User: The target is the ATP synthase epsilon chain from Fusobacterium.

Target sequence: MATSFMVKVVTPTKVVLEQEADFLLVRTTEGDMGILGNHFPLVAALADGQMKIRKDKREKFFRVEGGFIEISNNQVTILSNQAYPQEERVI

Starting nanobody, numbered sequentially along the chain: QLQLVESGGGLVQAGGSLRLSCTASGSLNEMGWFRQGPGKEREFVAVIWVSLGSTYYVDSVKGRFTISRDNAKNTLYLQMNSLKSEDTAVYYCAALTYSRGRFAYWGKGTRVTVSS

The two are predicted to dock like this:
Amino acid sequence: MATSFMVKVVTPTKVVLEQEADFLLVRTTEGDMGILGNHFPLVAALADGQMKIRKDKREKFFRVEGGFIEISNNQVTILSNQAYPQEERVI
Amino acid sequence: QLQLVESGGGLVQAGGSLRLSCTASGSLNEMGWFRQGPGKEREFVAVIWVSLGSTYYVDSVKGRFTISRDNAKNTLYLQMNSLKSEDTAVYYCAALTYSRGRFAYWGKGTRVTVSS
């Protein structure tokens, strides 16, 4: 059983996403980073790229353009200049 | 090279106010405040998107803290009102610039101590 965590993606105009996840993949300026529940705390800069969020058997893909990612207290907050959905699939 | 210099920290009684400043150079796209309390992890406090002026705050400071920017002075502010002992922390200014491939820049921090 994967431990879930809350993911919130915020842009200047709206909250683009607020949901639980079992897995989150983001591109940071230092490379791709995979995030599972109870990840240790960190703050990092995001590069432009695709984000994948998975909950159960559903995956959602987003384009994310820059910003900050903050992980603490089993929550992930992405503060991005622009983020928008690309595709979804069931795996 | 982007440089961030924070100021305005100090000792203040609970219920009091402080205003933090962060002077930055260069063209900036996002700026924010983060903090690290004693024995705690660094956490997000507030962000401002410079072009649109949009802001976002962590829930624990909503209604008490205000992030703002003076574009003419290239200075970021954090007005902290109704301070609580839990706000005791080193406060860090952070900035992003798109002209350098979305690099984050961090200040060295300014200490805020809230006494009862």
């Amino acid at each position: 059983m994967a431990t879930s965590f809350m993911v919130k993606v915020v842009t200047p105009t709206k909250v683009v996403l607020e949901q639980e996840a079992d897995f989150l993949l983001v591109r940071t300026t230092e490379g791709d980073m995979g995030i599972l529940g109870n990840h240790f705390p960190l703050v990092a800069a995001l590069a432009d790229g695709q984000m994948k969020i998975r909950k159960d058997k559903r995956e959602k893909f987003f384009r994310v353009e820059g910003g900050f990612i903050e992980i603490s207290n089993n929550q992930v907050t992405i503060l991005s200049n622009q983020a928008y959905p690309q595709e979804e699939r069931v795996i | 090279q982007l440089q961030l210099v924070e100021s305005g920290g100090g000792l203040v009684q609970a219920g009091g106010s402080l205003r933090l400043s962060c002077t930055a150079s260069g063209s900036l796209n996002e700026m924010g405040w983060f903090r690290q309390g004693p024995g705690k992890e660094r956490e997000f406090v507030a962000v401002i998107w410079v072009s649109l002026g949009s802001t976002y705050y962590v829930d624990s400071v909503k209604g008490r803290f205000t992030i703002s920017r003076d574009n003419a002075k290239n200075t970021l502010y954090l007005q902290m009102n109704s301070l609580k002992s839990e706000d005791t922390a080193v406060y860090y200014c952070a900035a992003l610039t798109y002209s350098r491939g979305r690099f984050a820049y961090w200040g060295k921090g300014t200490r805020v101590t809230v006494s009862s």

Expert: All structures and binding outcomes discussed here are computed predictions, not measurements.

User: What happens with arginine in place of the binder's Tyr56?

Expert: Tyr56 hydrogen-bonds to the target's Lys8 and rests against its Val10. Arginine is predicted to destabilize the complex severely, and no reliable binding pose emerges. A positive charge beside a lysine, together with the loss of the ring, is a likely cause.

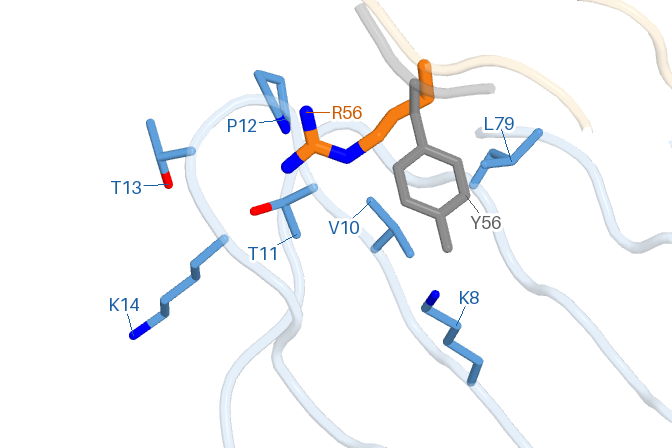
Arginine (orange) in place of Tyr56 (gray), with target residues in blue, including Lys8, Val10 and Lys14. The close-ups each come from a single predicted structure, whose polar contacts are dashed; the text follows the consensus of the predictions, so the two can differ.

User: And glutamine in place of the binder's Trp49?

Expert: Trp49 lies across the target's Val10, Thr11, Pro12, Leu79, Ser80 and Asn81, and hydrogen-bonds to the Ser80 backbone. The variant scores far below the running best, which is still the starting design. It cannot be placed with confidence, probably because a smaller, polar side chain leaves this largely nonpolar patch uncovered.

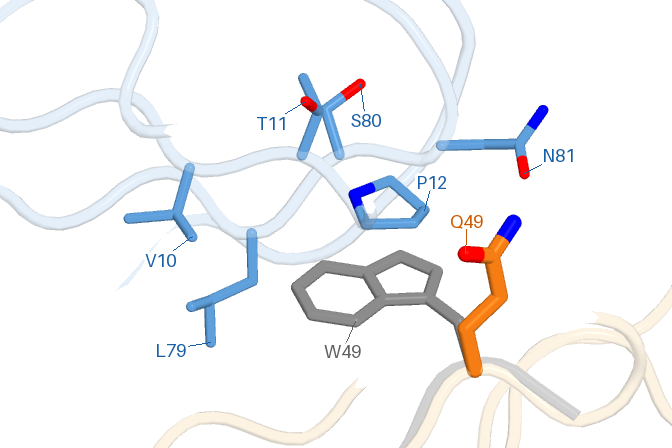
Glutamine in place of Trp49, laid onto the earlier pose, with target Val10, Pro12, Leu79 and Ser80.

User: What about leucine in place of the binder's Arg102?

Expert: Arg102 forms a salt bridge with the target's Asp48 and touches its Gly66. Leucine is predicted to be tolerated, with no real change, so the running best stands. It meets target Thr29 and Ala47, while binder Trp106 gains target Phe68 and binder Tyr98 loses target Asn81. The new packing may offset the lost polar contacts.

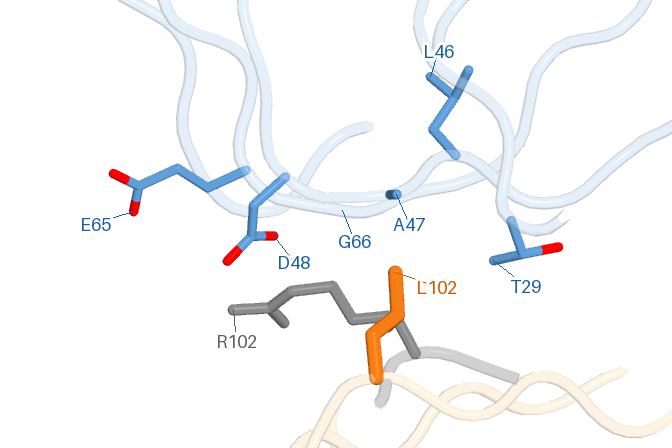
Leucine in place of Arg102, with target Thr29, Ala47, Asp48 and Gly66.

User: And glycine in place of that same Arg102?

Expert: This removes the side chain that reaches target Asp48 and Gly66. The variant scores about level with the running best and is not kept. Glycine only grazes target Thr29, which suggests that the salt bridge brings little net benefit.

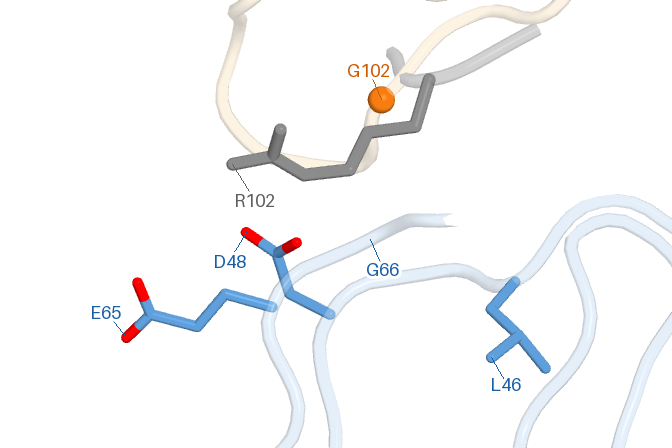
Glycine in place of Arg102, with target Leu46, Asp48, Glu65 and Gly66.

User: How does aspartate in place of the binder's Ser54 fare?

Expert: Ser54 sits against the target's Pro12 and hydrogen-bonds to its backbone. This variant is expected to be a weaker binder, and its pose is uncertain. Aspartate may be costly because it brings a negative charge close to a backbone carbonyl and a nonpolar ring.

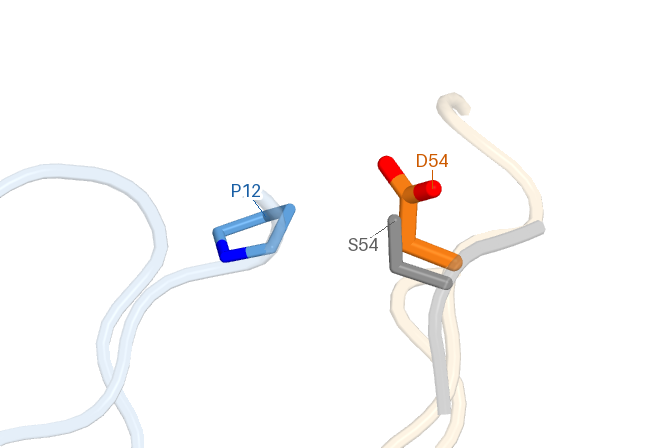
Aspartate in place of Ser54, with target Pro12.

User: What does alanine in place of the binder's Glu30 do?

Expert: Glu30 leans on Phe68, in a strand of the target. Alanine is predicted to be highly damaging, and no dependable pose is found. Glutamate's methylene groups presumably reach the aromatic ring across a gap that a methyl group cannot span.

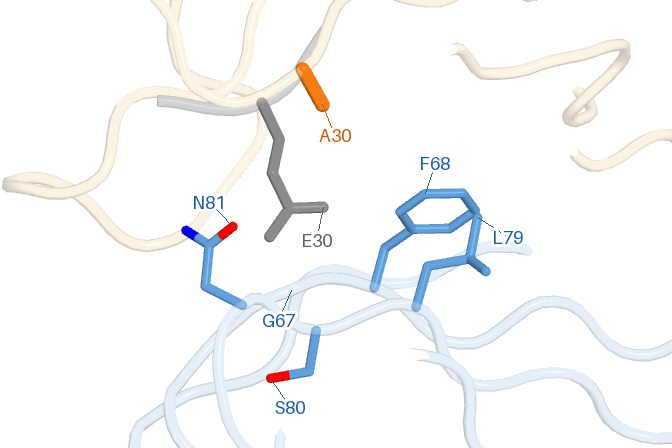
Alanine in place of Glu30, with target Gly67, Phe68 and Leu79.

User: What about tryptophan in place of the binder's Ala94?

Expert: Ala94 also touches target Phe68. The variant is inferior by the score. Tryptophan reaches target Phe68 and Leu79, but binder Trp49 loses its packing and hydrogen bond with target Ser80, and binder Tyr98 loses its bond to target Asn81. The added bulk seems to disturb neighboring contacts.

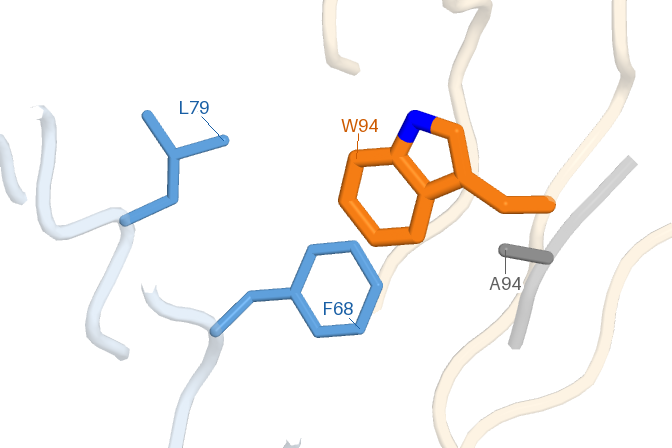
Tryptophan in place of Ala94, with target Phe68 and Leu79.

User: And arginine in place of Ala94?

Expert: Here a long, charged chain replaces the methyl group beside target Phe68. The result scores far below the running best, with no trustworthy pose. The site probably has little spare room, and burying a charge there would add a further cost.

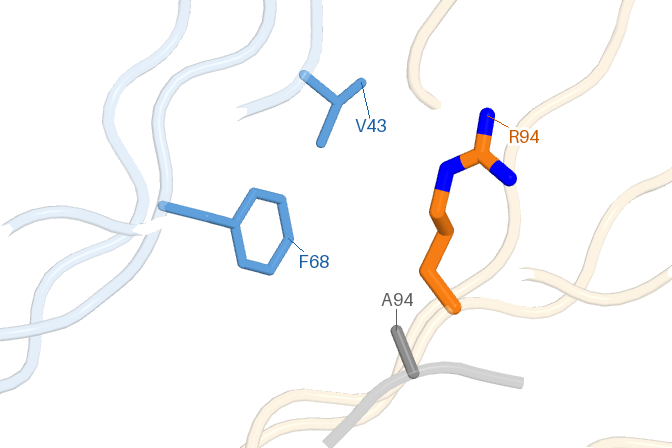
Arginine in place of Ala94, with target Val43 and Phe68.

User: What happens with tyrosine in place of the binder's Arg102?

Expert: The arginine pairs with target Asp48 and touches Gly66. Tyrosine is predicted to stabilize the complex, and this variant becomes the running best. The ring lies against target Ala47, Asp48 and Gly66, although binder Tyr98 loses its hydrogen bond to target Asn81. A broad, rigid ring may cover these loops better than arginine, leucine or glycine does.

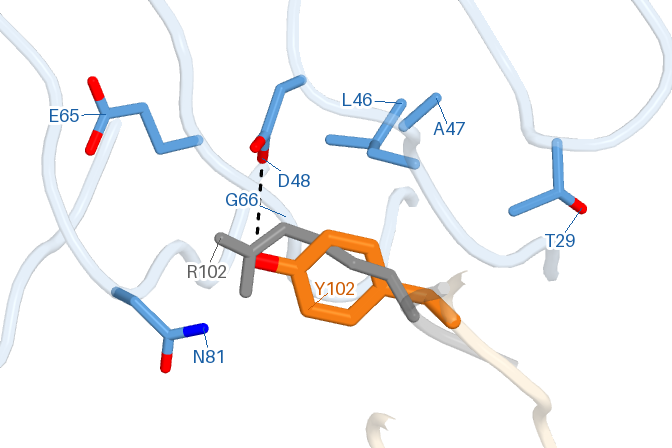
Tyrosine in place of Arg102, with target Ala47, Asp48, Gly66 and Asn81.

User: With Tyr102 carried forward, what about histidine in place of the binder's Trp49?

Expert: Trp49 now covers target Val10, Thr11, Pro12, Leu79 and Ser80, still bonding to the Ser80 backbone. The histidine variant is expected to be a much weaker binder and has no convincing pose. Histidine can donate a hydrogen bond, but its ring is probably too small and polar for the patch.

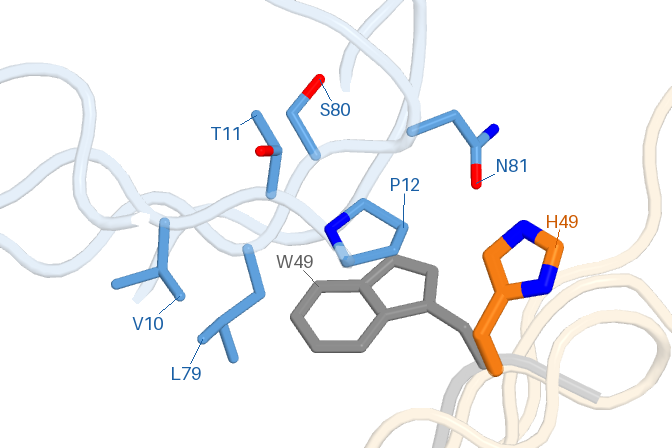
Histidine in place of Trp49, laid onto the earlier pose, with target Val10, Pro12, Leu79 and Ser80.

User: And phenylalanine in place of Trp49?

Expert: The indole being replaced bridges the target's Val10 and Leu79 strands. Phenylalanine is predicted to destabilize the complex greatly, leaving the pose unresolved. A nonpolar aromatic ring apparently is not enough without tryptophan's breadth and its ring NH.

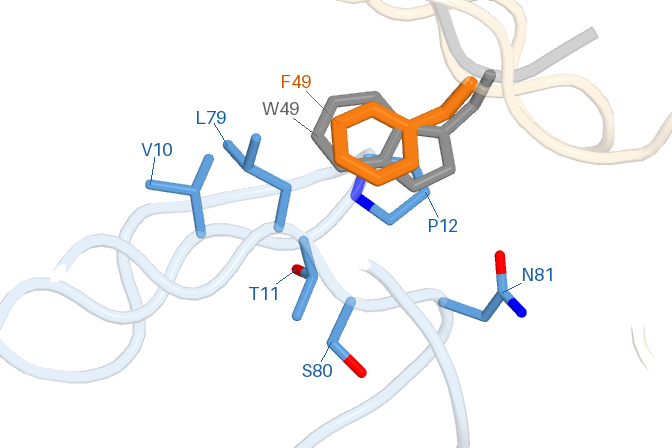
Phenylalanine in place of Trp49, laid onto the earlier pose, with target Val10, Pro12, Leu79 and Ser80.

User: How does methionine in place of the binder's Glu30 fare?

Expert: Glu30 rests on target Phe68. The variant is superior by the score and becomes the running best. Methionine touches both Phe68 and Leu79 of the target. Binder Asn29 and Tyr102 gain hydrogen bonds to target Asn81, and binder Ala104 now meets target Phe68, while binder Ala94 leaves that ring and Tyr102 leaves target Asp48. Similar reach without a charge likely suits this hydrophobic surface.

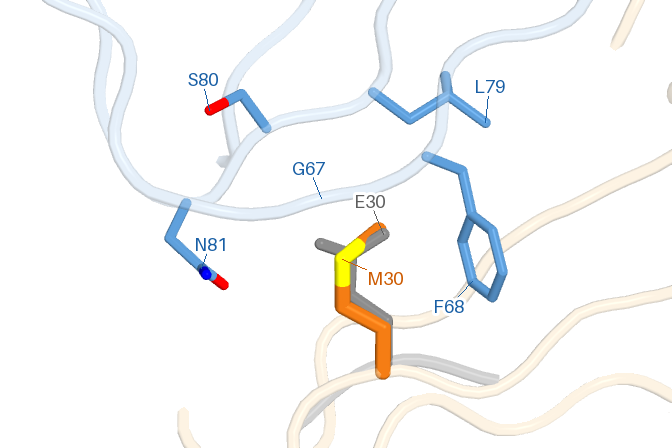
Methionine in place of Glu30, with target Phe68, Leu79 and Asn81.

User: Keeping Met30 and Tyr102, what about leucine in place of the binder's Ala104?

Expert: Ala104 contacts target Phe68. The substitution is predicted to be advantageous and joins the running best. Leucine settles against target Val43 and Ala44 instead, so its greater length plausibly extends the nonpolar contact along that strand.

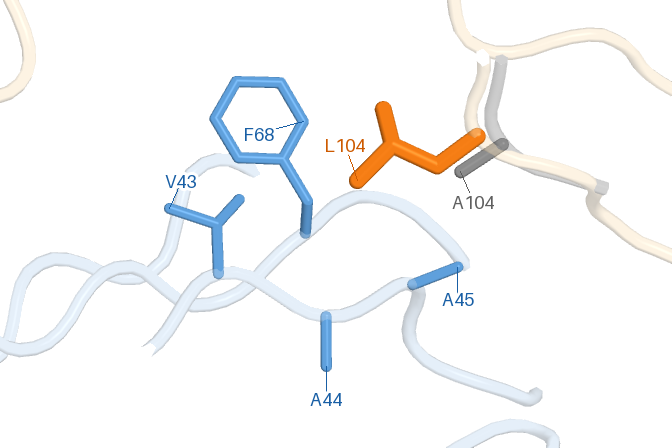
Leucine in place of Ala104, with target Val43, Ala44, Ala45 and Phe68.

User: On that design, what does valine in place of the binder's Tyr102 do?

Expert: Tyr102 lies on target Gly66 and hydrogen-bonds to target Asn81. Valine scores far below the running best. It touches only target Thr29, and seems too short to replace the ring, with no hydroxyl to make the bond.

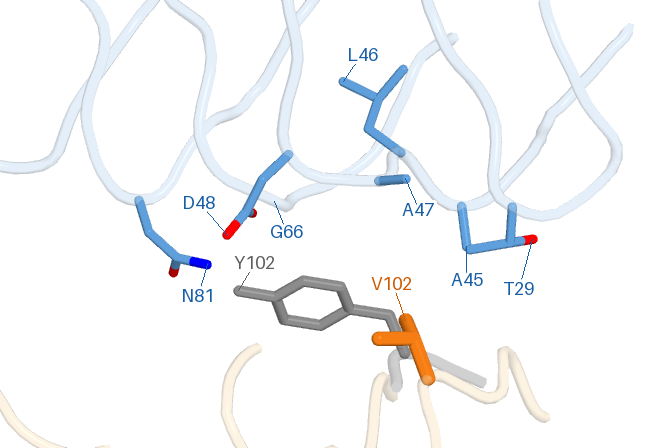
Valine in place of Tyr102, with target Thr29, Gly66 and Asn81.

User: And glycine in place of Tyr102?

Expert: The same contacts with target Gly66 and Asn81 are involved. Glycine is predicted to be very damaging, and it merely brushes target Thr29 and Ala45. It matches arginine in the starting design, but here it replaces a side chain that appears to contribute much more.

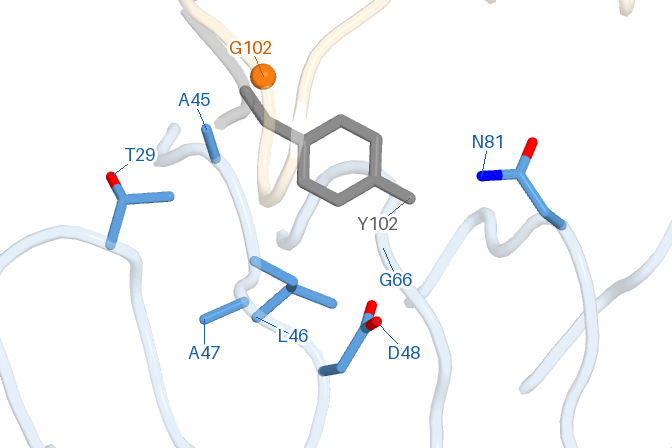
Glycine in place of Tyr102, with target Thr29, Ala45, Gly66 and Asn81.

User: What about alanine in place of the binder's Met30?

Expert: Met30 presses against target Phe68 and Leu79. The variant is inferior by the score. Alanine makes no lasting target contact, and binder Trp49 loses its packing and hydrogen bond with target Ser80. A long side chain here may both fill space and help seat the tryptophan.

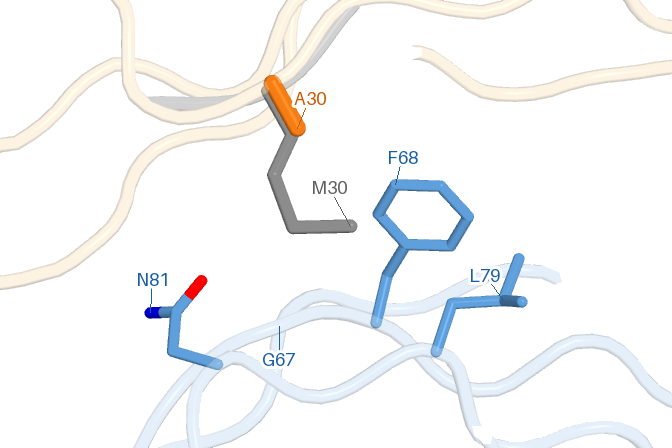
Alanine in place of Met30, with target Gly67, Phe68, Leu79 and Asn81.

User: What happens with tyrosine in place of the binder's Trp49?

Expert: Trp49 spans target Val10 to Pro12 and Leu79, and bonds to the target's Ser80 backbone. Tyrosine is predicted to destabilize the complex sharply. It bonds to the target's Val10 backbone and touches Thr11 and Pro12, but misses Leu79 and Ser80. Binder Asp59 gains a salt bridge with target Lys8, while binder Tyr102 loses its bond to target Asn81. The single ring seems to hold only one side of the patch.

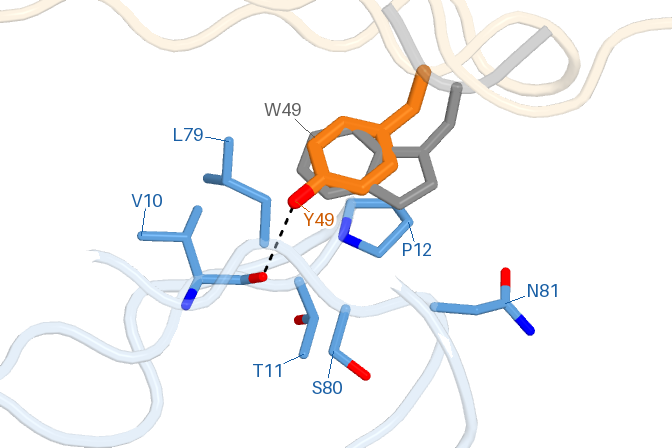
Tyrosine in place of Trp49, with target Val10, Thr11, Pro12 and Ser80.

User: How about valine in place of the binder's Ser54?

Expert: Ser54 touches target Pro12 and bonds to its backbone. Valine is predicted to be tolerated, with no clear gain, so serine stays. The contact with Pro12 survives without the hydrogen bond, suggesting that aspartate's difficulty lies more in its charge than in losing that bond.

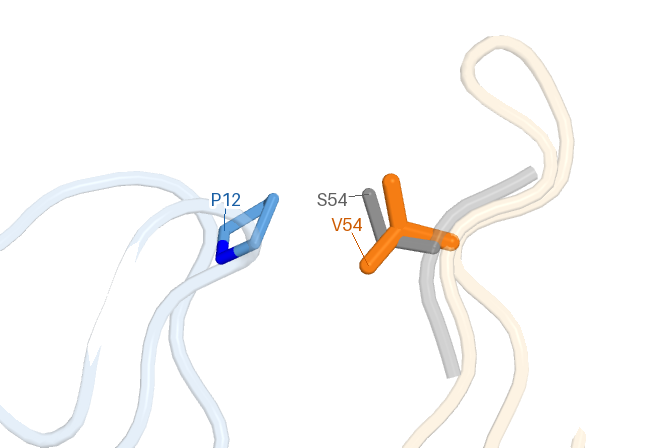
Valine in place of Ser54, with target Pro12.

User: And glutamine in place of the binder's Trp49, on the current running best?

Expert: Trp49 still covers target Val10, Thr11, Pro12, Leu79 and Ser80, with its backbone bond intact. Once again the glutamine variant is expected to be a far weaker binder, with no reliable pose. The gains elsewhere apparently cannot make up for the missing indole.

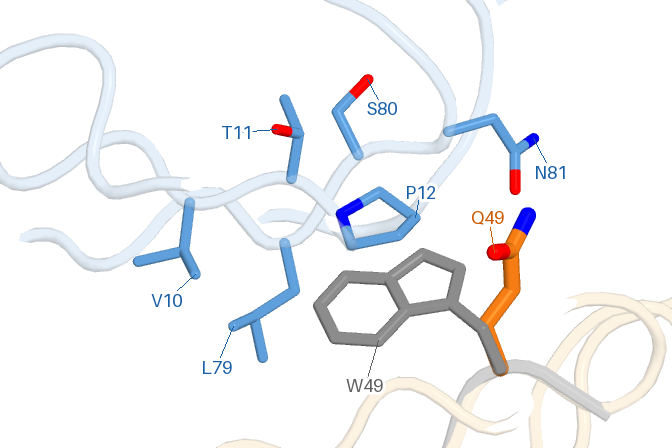
Glutamine in place of Trp49, laid onto the earlier pose, with target Val10, Pro12, Leu79 and Ser80.

User: Which design is best overall?

Expert: It carries methionine in place of Glu30, tyrosine in place of Arg102 and leucine in place of Ala104. It scores far above the start, and its interface is predicted with confidence.

Final sequence: QLQLVESGGGLVQAGGSLRLSCTASGSLNMMGWFRQGPGKEREFVAVIWVSLGSTYYVDSVKGRFTISRDNAKNTLYLQMNSLKSEDTAVYYCAALTYSRGYFLYWGKGTRVTVSS

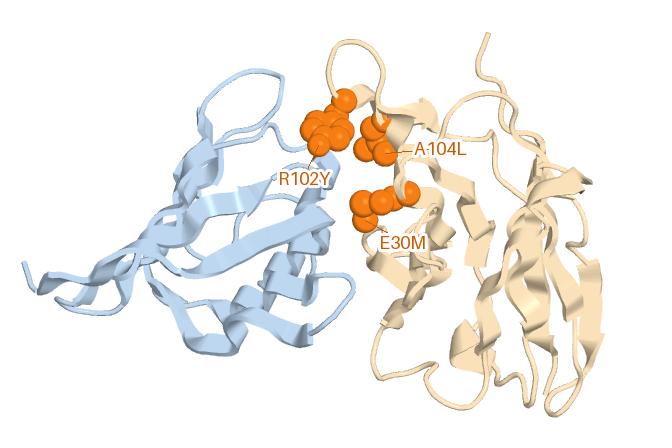
The whole final complex, with the target pale blue, the binder pale orange and the side chains that differ from the start as orange spheres.

User: What does this target want from a binder?

Expert: The predictions favor nonpolar coverage of the target's strands around Val10, Val43, Phe68 and Leu79, edged with hydrogen bonds. At binder position 49 they favor tryptophan, which reaches from target Pro12 to the Ser80 backbone. Position 30 does best with a long, uncharged side chain such as methionine against target Phe68 and Leu79. Tyrosine suits position 102, by target Gly66 and Asn81, and leucine suits position 104, by target Val43 and Ala44. Binder Tyr56 is worth keeping beside target Lys8, while position 54 accepts serine or valine.

The predictions disfavor glutamine or a single ring at binder position 49, shortening Met30 or Tyr102, and adding bulk at position 94. They also weigh against arginine at 56 or 94 and aspartate at 54, where a new charge seems to find no suitable partner.